The target is a nucleotidyltransferase domain-containing protein from Planctomycetota.

Target sequence: MIEKAHVNGNGADRHLLAQCKAAICEVAPEAHVVLYGSRARGDARDDSDYDLLVLVDREVDVSLERAIVDRLAPLEARTGKALTTLVYNRTQWNSPLYRAMPLHQSVAREGRTL

Starting nanobody, numbered sequentially along the chain: EVQLVESGGGLVQPGGSLRLSCTTSTSISGLLSAGWYRQAPGKQRELVASIYYNGKTIYADSMKGRFTISRDNARNTVFLEMNNLTTEDTAVYYCNAEFFSILGGRRRYWGQGTQVTVSS

A model of the two together, with the target as the first chain:
């Protein structure tokens, strides 16, 4: 039997990320949430931002982004960590134009689905 | 691209007060949140205070009662009023702001910092 190596990161990181996923899903239950950036690569400083991609099955508008922020604010207050979200419609994110973007390619390479 | 410029830092005696300003290069009416963080030499950056689009504020426990975050949309500025300062408050203070994704992908932007030194 071959076990895949699990990321043995900071236990507080894993707990916080699970809380972020849960909070986002309270707003958008079918959201696909992906950690990217330095935290996903494993080269983050302890005070680095958490960069979260949020893919939803609805139109992205101000109301949706505010609702997500409302759910994440208590986590920012408790942990002192900056939780930054980038929210896109899933179909648009997967369109040829978006797939060609450097950000899309970085997420595909280093992103970690929560 | 959004630029944030901090000002108002300086040297102050213990027990003194300072008001920090963070002016943005764009309207803050699209603001999801703004905040102040600080970093003392040899320490990790830590949250001081945040203010959200709906006016809600959050403070780190050690700053409660001494610091007040506010904003002036007409001047595109976020403020931090700091009272009863101690040497433990000596740090570089950074503002940040988070805007909506409709501007081609929401980003959190950071200023370059302003030094606050509390010394007798």
């Amino acid at each position: 039997m071959i076990e895949k190596a699990h990321v043995n990161g900071n236990g507080a990181d894993r707990h916080l990320l699970a809380q972020c996923k849960a909070a986002i899903c309270e707003v958008a239950p079918e959201a696909h949430v992906v950690l990217y950036g330095s935290r996903a690569r494993g080269d983050a400083r302890d005070d680095s931002d958490y960069d979260l991609l949020v893919l939803v099955d609805r139109e992205v508008d101000v109301s949706l982004e505010r609702a997500i922020v409302d759910r994440l604010a208590p986590l920012e207050a408790r942990t002192g960590k900056a939780l930054t979200t980038l929210v896109y419609n899933r179909t648009q994110w997967n369109s040829p134009l978006y797939r060609a973007m450097p950000l899309h390619q970085s997420v595909a390479r280093e992103g970690r689905t929560l | 691209e959004v630029q944030l410029v901090e000002s108002g830092g300086g040297l102050v005696q213990p027990g003194g007060s300072l008001r920090l300003s963070c002016t943005t290069s764009t309207s803050i009416s699209g603001l999801l949140s703004a905040g102040w963080y600080r970093q003392a030499p040899g320490k990790q950056r830590e949250l001081v205070a945040s203010i959200y689009y709906n006016g809600k504020t959050i403070y780190a426990d050690s700053m409660k009662g001494r610091f007040t975050i506010s904003r002036d949309n007409a001047r595109n500025t976020v403020f931090l009023e700091m009272n009863n300062l101690t040497t433990e408050d000596t740090a570089v203070y950074y503002c940040n702001a988070e805007f909506f994704s409709i501007l081609g992908g929401r980003r959190r932007y950071w200023g370059q910092g302003t030094q606050v030194t509390v010394s007798s």

Every structure and effect described here comes from a prediction model, and no binding was measured.

## Variant 1: Positions 58, 104 and 108

The binder's Ile58 changes to Lys, Gly104 to Phe and Arg108 to Tyr. Ile58 rests on target Ala77, and Gly104 has no steady partner. Arg108, in CDR3, forms a salt bridge with target Glu76 and hydrogen bonds with Leu83 and Thr84.

Predicted binding drops sharply, so the starting design remains the parent sequence. The model cannot place the variant reliably, perhaps because tyrosine lacks the charge to pair with Glu76.

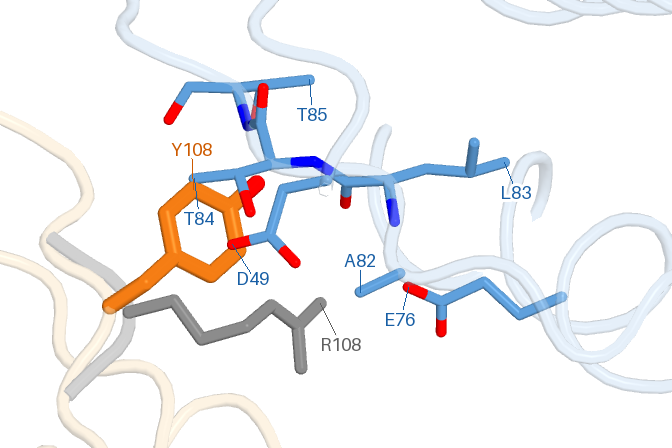
Arg108 to Tyr overlaid on the parent near target Glu76 and Thr84, with the old side chain gray, the new one orange and target residues blue. Here and below, any dashes link polar atoms that lie close in one sampled model; the description keeps to bonds found in a majority of the models.

## Variant 2: Positions 56, 100 and 106

Lys56 changes to Arg, Phe100 to Tyr and Arg106 to Gly. Only Phe100 has steady contacts, lying against target Val62, Glu65 and Arg66.

These changes should make binding tighter, and this becomes the parent sequence. Tyr100 keeps those contacts and adds a hydrogen bond to target Arg66, a plausible contributor. Arg56 only grazes the target, and Gly106 stays free.

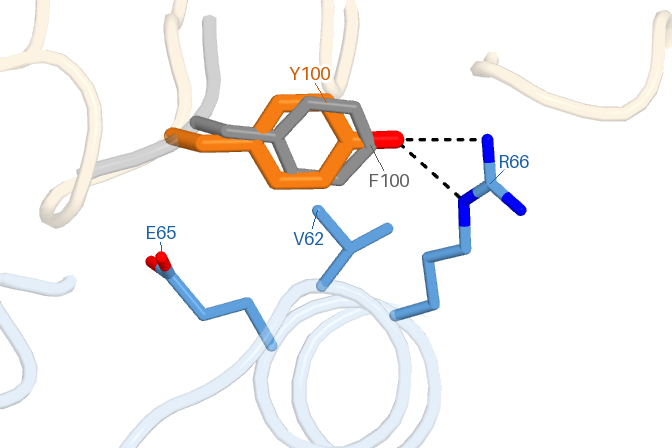
Phe100 to Tyr beside target Val62, Glu65 and Arg66.

## Variant 3: Positions 56, 107 and 108

Arg56 changes to Glu, Arg107 to Lys and Arg108 to Ile. They respectively skim target Asp70, lean on Leu86 and pair with Glu76.

The target is predicted to find this a far looser partner, and the parent stays. No dependable complex emerges. Removing positive charge near the target's acidic residues may be responsible.

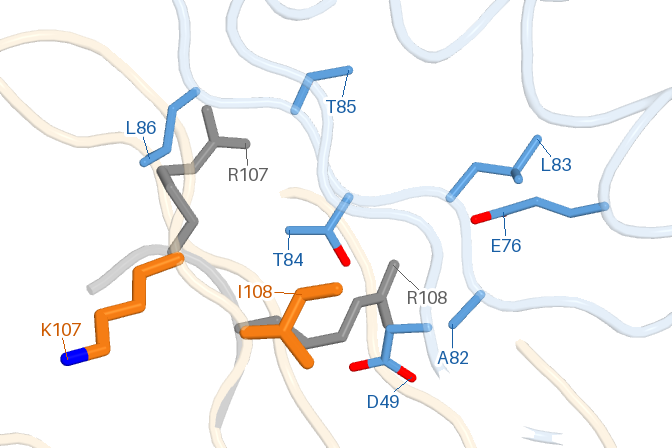
Arg108 to Ile and Arg107 to Lys overlaid on the parent near target Glu76 and Leu86.

## Variant 4: Positions 52, 98 and 102

Tyr52 changes to His, Glu98 to Tyr and Ile102 to Thr. Tyr52 covers target Val69 and Ala73 and hydrogen-bonds to Glu76. Glu98 bonds to the backbone of target Thr85, and Ile102's backbone to target Glu65.

The complex is expected to be about as strong, so the parent stays. His52 makes only faint contact, Tyr98 adds packing against target Val69 and Thr84, and Thr102's backbone bonds to target Tyr88. Gains and losses may cancel.

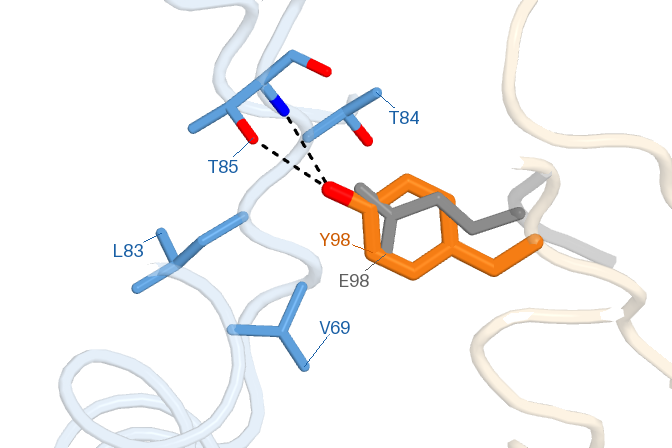
Glu98 to Tyr beside target Val69, Thr84 and Thr85.

## Variant 5: Positions 53, 98 and 107

Tyr53 changes to Gln, Glu98 to Trp and Arg107 to Phe. Tyr53, in CDR2, lies against target Arg66 and hydrogen-bonds to Asp70. The other two meet target Thr85 and Leu86.

In the model, this appears to compromise binding badly, and the parent stays. Trp98 spreads over target Leu83 to Thr85, and Phe107 reaches target Leu103. Gln53 loses Asp70, which may outweigh that new packing.

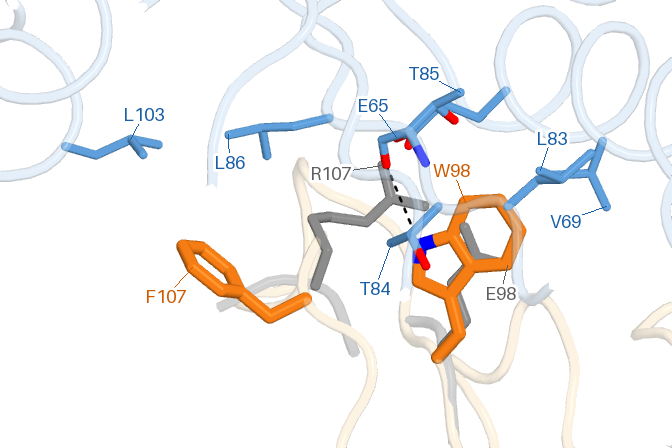
Glu98 to Trp and Arg107 to Phe near target Thr85, Leu86 and Leu103.

## Variant 6: Positions 32, 100 and 102

Leu32 changes to Ile, Tyr100 to Phe and Ile102 to Leu. Leu32, in CDR1, sits against target Glu65, Arg66 and Val69. Tyr100 bonds to target Arg66, and Ile102's backbone to Glu65.

Modelled binding falls steeply, and the parent stays. Ile32 keeps only target Val69, Phe100 keeps only Glu65, and Leu102 loses contact. The binder's Ser101 also loses its backbone bond to Glu65, suggesting a looser hold on this helix.

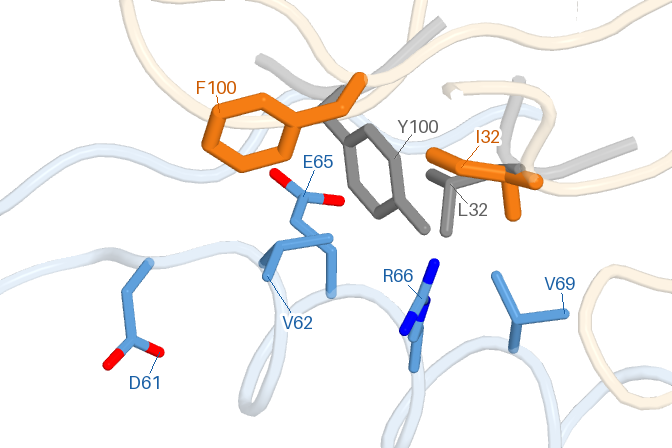
Tyr100 to Phe and Leu32 to Ile beside target Glu65, Arg66 and Val69.

## Variant 7: Positions 53, 101 and 107

Tyr53 changes to Gln, Ser101 to Asn and Arg107 to Asn. Ser101 hydrogen-bonds to target Glu65 and the Val87 backbone, bridging a helix and a strand. Tyr53 holds target Asp70, and Arg107 touches Leu86.

Binding should be much weaker, so the parent stays. The model finds no convincing arrangement, possibly because the hydroxyls at 53 and 101 are both gone.

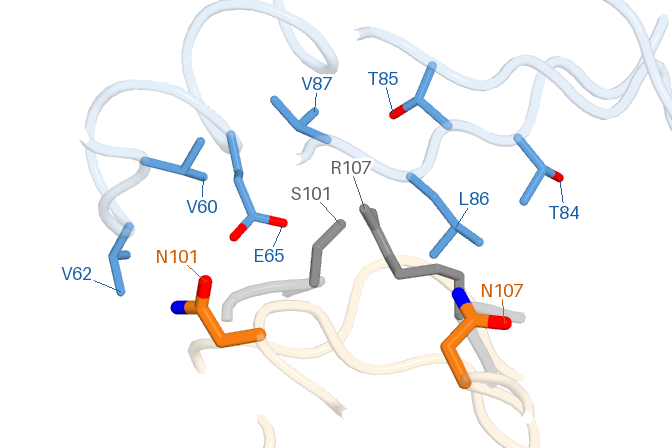
Ser101 to Asn and Arg107 to Asn overlaid on the parent near target Glu65, Leu86 and Val87.

## Variant 8: Positions 52, 58 and 103

Tyr52 changes to Leu, Ile58 to Leu and Leu103 to Pro. Tyr52 meets target Val69, Ala73 and Glu76, Ile58 meets Ala77, and Leu103 has no steady partner.

The target should find this a tighter partner, and it becomes the parent sequence. Leu52 gives up the Glu76 bond but keeps target Ala73, Leu58 covers Ala73, Pro74 and Ala77, and Pro103 meets target Tyr98. Leucines probably suit this nonpolar helix face.

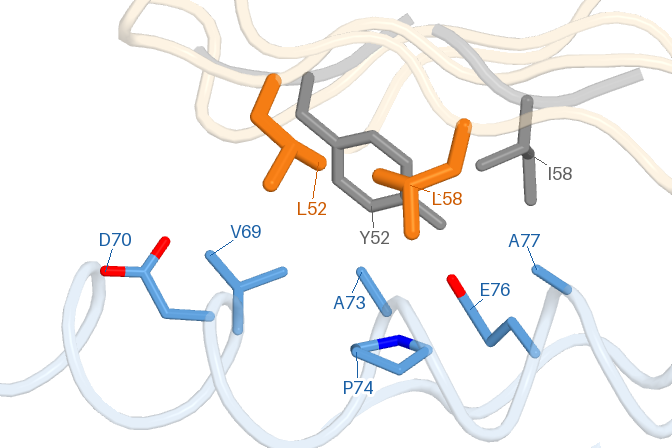
Tyr52 to Leu and Ile58 to Leu beside target Ala73, Pro74 and Ala77.

## Variant 9: Positions 100, 102 and 107

Tyr100 changes to Ala, Ile102 to Arg and Arg107 to Asn. Tyr100 contacts target Val62, Glu65 and Arg66, Ile102's backbone now bonds to target Tyr88, and Arg107 touches Leu86.

These changes are expected to strengthen the complex, giving a new parent sequence. Arg102 keeps the backbone bond, and Asn107 adds one to the backbone of target Thr85. Ala100 hardly reaches the target, so a ring there seems dispensable. A better grip on the strand may explain the gain.

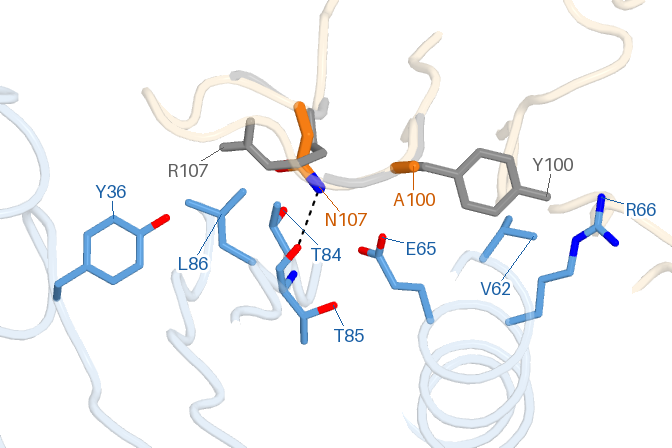
Arg107 to Asn and Tyr100 to Ala near target Glu65, Thr85 and Leu86.

## Variant 10: Positions 32, 53 and 108

Leu32 changes to Pro, Tyr53 to Lys and Arg108 to Pro. The first two flank target Arg66, while Arg108 holds target Glu76, Leu83 and Thr84.

The prediction suggests severely compromised binding, and the parent stays. The binder's placement becomes uncertain. Proline cannot replace arginine's bonds and may distort both loops.

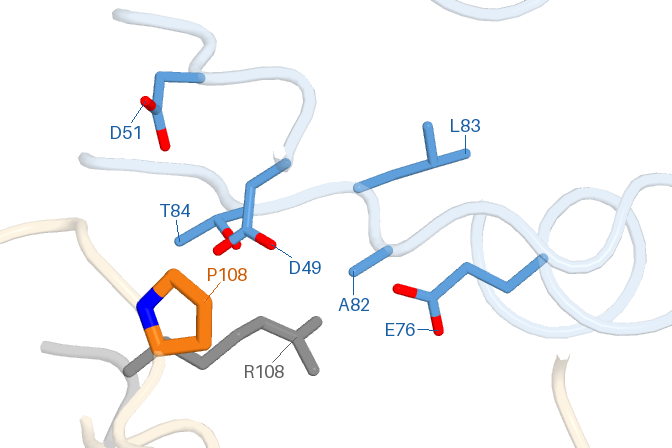
Arg108 to Pro overlaid on the parent near target Glu76, Leu83 and Thr84.

## Variant 11: Positions 52, 58 and 103

Leu52 changes to Val, Leu58 to Lys and Pro103 to Leu. The leucines cover target Val69, Ala73, Pro74 and Ala77, while Pro103 touches target Tyr98 and Met101.

Binding drops, according to the model, and the parent stays. Leu103 adds target Leu97, but Val52 keeps only Val69 and Lys58 only Ala77. Uncovering Ala73 and Pro74 is a likely cost.

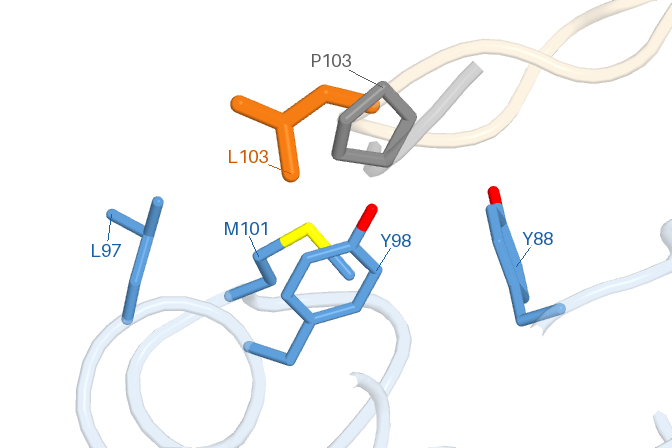
Pro103 to Leu beside target Leu97, Tyr98 and Met101.

## Variant 12: Positions 56, 101 and 103

Arg56 changes to Lys, Ser101 to Val and Pro103 to Arg. Arg56 brushes target Asp70 and Pro74, Ser101 bridges target Glu65 and Val87, and Pro103 rests on Tyr98 and Met101.

Binding should weaken, so the parent stays. Lys56 loses contact, and Arg103 only skims the surface. Val101 keeps its backbone bond to target Glu65 but lacks serine's other bonds, which probably matters.

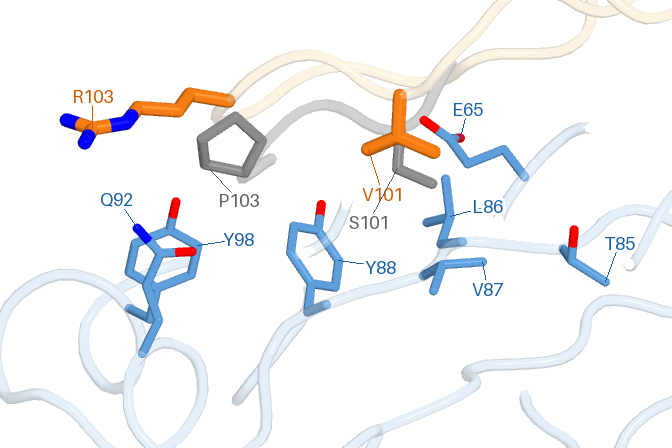
Ser101 to Val and Pro103 to Arg near target Glu65, Val87 and Tyr98.

## Variant 13: Positions 56, 101 and 107

Arg56 changes to Met, Ser101 to Glu and Asn107 to Gly. Arg56 is peripheral, Ser101 bonds to target Glu65 and Val87, and Asn107 bonds to Thr85.

The target is expected to find this a looser partner, and the parent stays. Met56 makes no steady contact, Glu101 loses serine's side-chain bonds, and Gly107 lets go of Thr85. An acid beside target Glu65 may also be repelled.

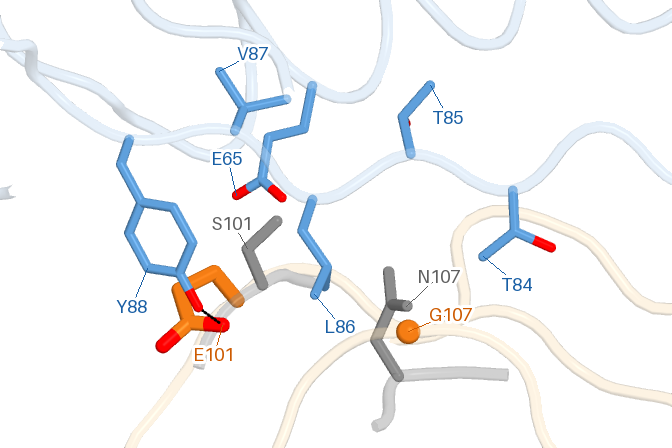
Ser101 to Glu and Asn107 to Gly near target Glu65, Thr85 and Val87.

## Variant 14: Positions 56, 105 and 108

Arg56 changes to Lys, Gly105 to Arg and Arg108 to Gln. Arg56 grazes the target, Gly105's backbone bonds to target Tyr88, and Arg108 pairs with Glu76.

These changes are predicted to weaken the complex greatly, and the parent stays. No trustworthy pose results. Glutamine cannot form the salt bridge, and Arg105 might crowd the loop.

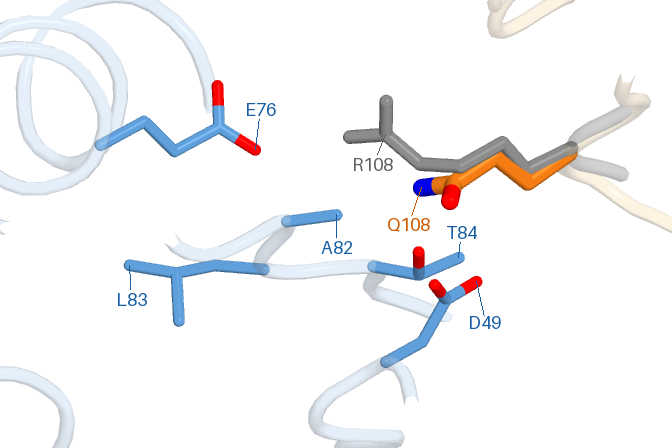
Arg108 to Gln overlaid on the parent near target Glu76 and Thr84.

## Variant 15: Positions 52, 58 and 59

Leu52 changes to Ile, Leu58 to Phe and Tyr59 to Phe. The leucines lie along the target helix from Val69 to Ala77, which Tyr59 just reaches.

In the model, this appears neutral, so the parent stays. Ile52 keeps target Val69, Phe58 covers Ala73 and Pro74, and Phe59 remains marginal. The patch seems to accept different hydrophobic shapes.

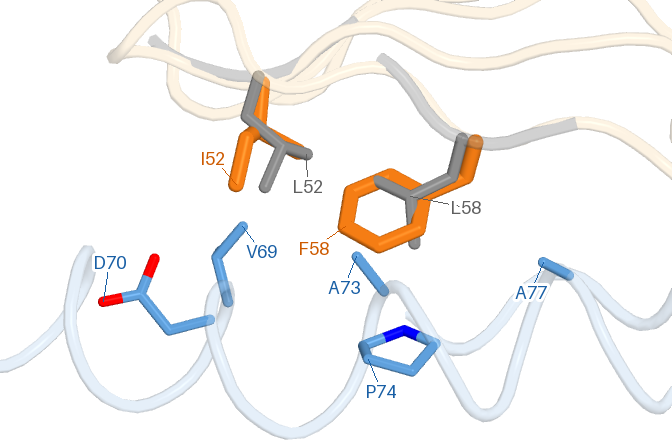
Leu58 to Phe and Leu52 to Ile beside target Val69, Ala73 and Pro74.

## Variant 16: Positions 53, 56 and 108

Tyr53 changes to Gln, Arg56 to Phe and Arg108 to Ser. Tyr53 bonds to target Asp70, Arg56 skirts it, and Arg108 pairs with target Glu76.

Computed binding plunges, and the parent stays. The model cannot settle on a complex, plausibly because the links to both acids are disrupted.

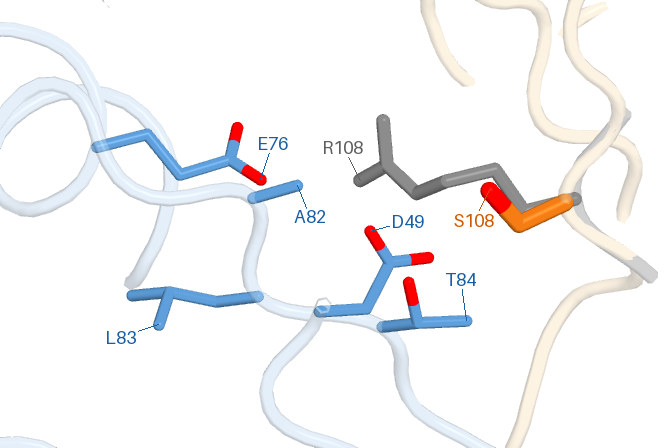
Arg108 to Ser overlaid on the parent near target Glu76 and Thr84.

## Variant 17: Positions 98, 103 and 104

Glu98 changes to Met, Pro103 to Trp and Gly104 to Phe. Glu98 bonds to target Thr85, Pro103 touches target Tyr98 and Met101, and Gly104 lightly brushes Tyr88.

Binding should be little different, so the parent stays. Met98 trades its bond for contact with target Thr84, Trp103 adds Leu97, and Phe104 stays peripheral. The loop tip apparently tolerates bulk.

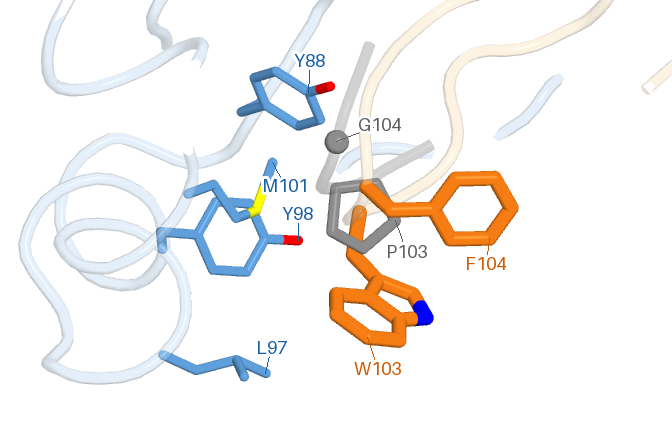
Pro103 to Trp and Gly104 to Phe beside target Leu97, Tyr98 and Met101.

## Variant 18: Positions 58, 101 and 108

Leu58 changes to Pro, Ser101 to Gly and Arg108 to Gln. Leu58 covers target Ala73, Pro74 and Ala77, Ser101 bridges Glu65 and Val87, and Arg108 holds Glu76.

The target should find this a far looser partner, and the parent stays. No reliable structure is predicted, and any of these changes could contribute.

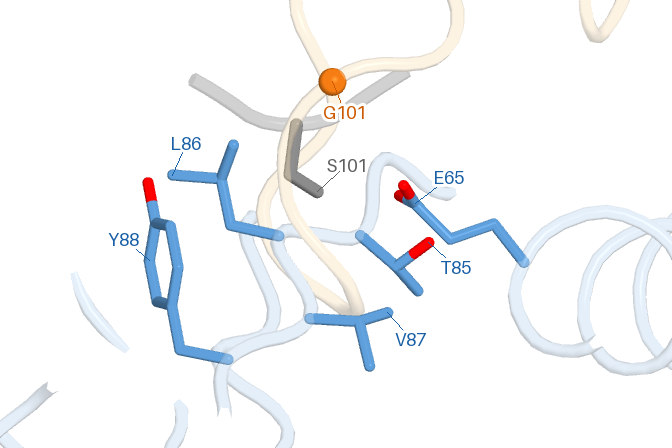
Ser101 to Gly overlaid on the parent near target Glu65 and Val87.

## What the target wants

The best design is variant 9, which also carries the changes from variants 2 and 8. It is predicted to bind far better than the start, with a confidently modelled interface.

Final sequence: EVQLVESGGGLVQPGGSLRLSCTTSTSISGLLSAGWYRQAPGKQRELVASILYNGRTLYADSMKGRFTISRDNARNTVFLEMNNLTTEDTAVYYCNAEFASRPGGGNRYWGQGTQVTVSS

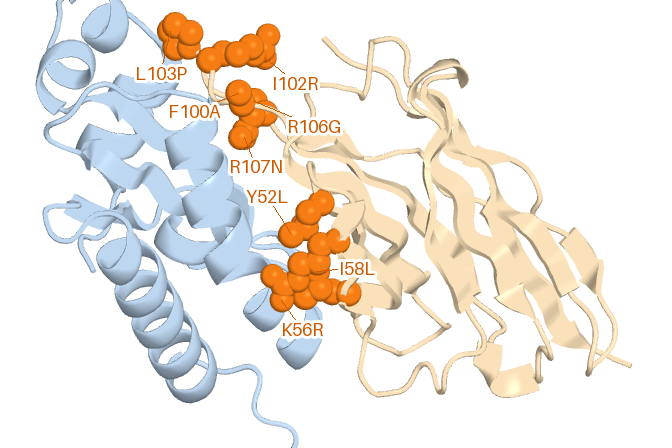
The final complex, with the target pale blue, the binder pale orange and side chains that differ from the start as orange spheres.

Changes always came in groups, so individual roles are inferred. The predictions most strongly favor keeping the binder's Arg108 against target Glu76, Tyr53 against Asp70, and the small hydroxyl of Ser101 between Glu65 and Val87. Every variant replacing one of them fares worse, and all those lacking Arg108 lose a reliable pose.

They also favor Leu32 against target Glu65, Arg66 and Val69, hydrophobic residues at binder positions 52 and 58 over the Val69 to Ala77 helix face, and Asn107 bonding to target Thr85. The untested framework residues Arg45 and Trp110 hold target Asp49.

Binder positions 98, 100 and 102 look more forgiving, and 103 accepts proline or tryptophan near target Tyr98. The predictions argue against lysine at 58, an acid at 101 and proline at 32, 58 or 108, and against giving up the key polar bonds for extra packing.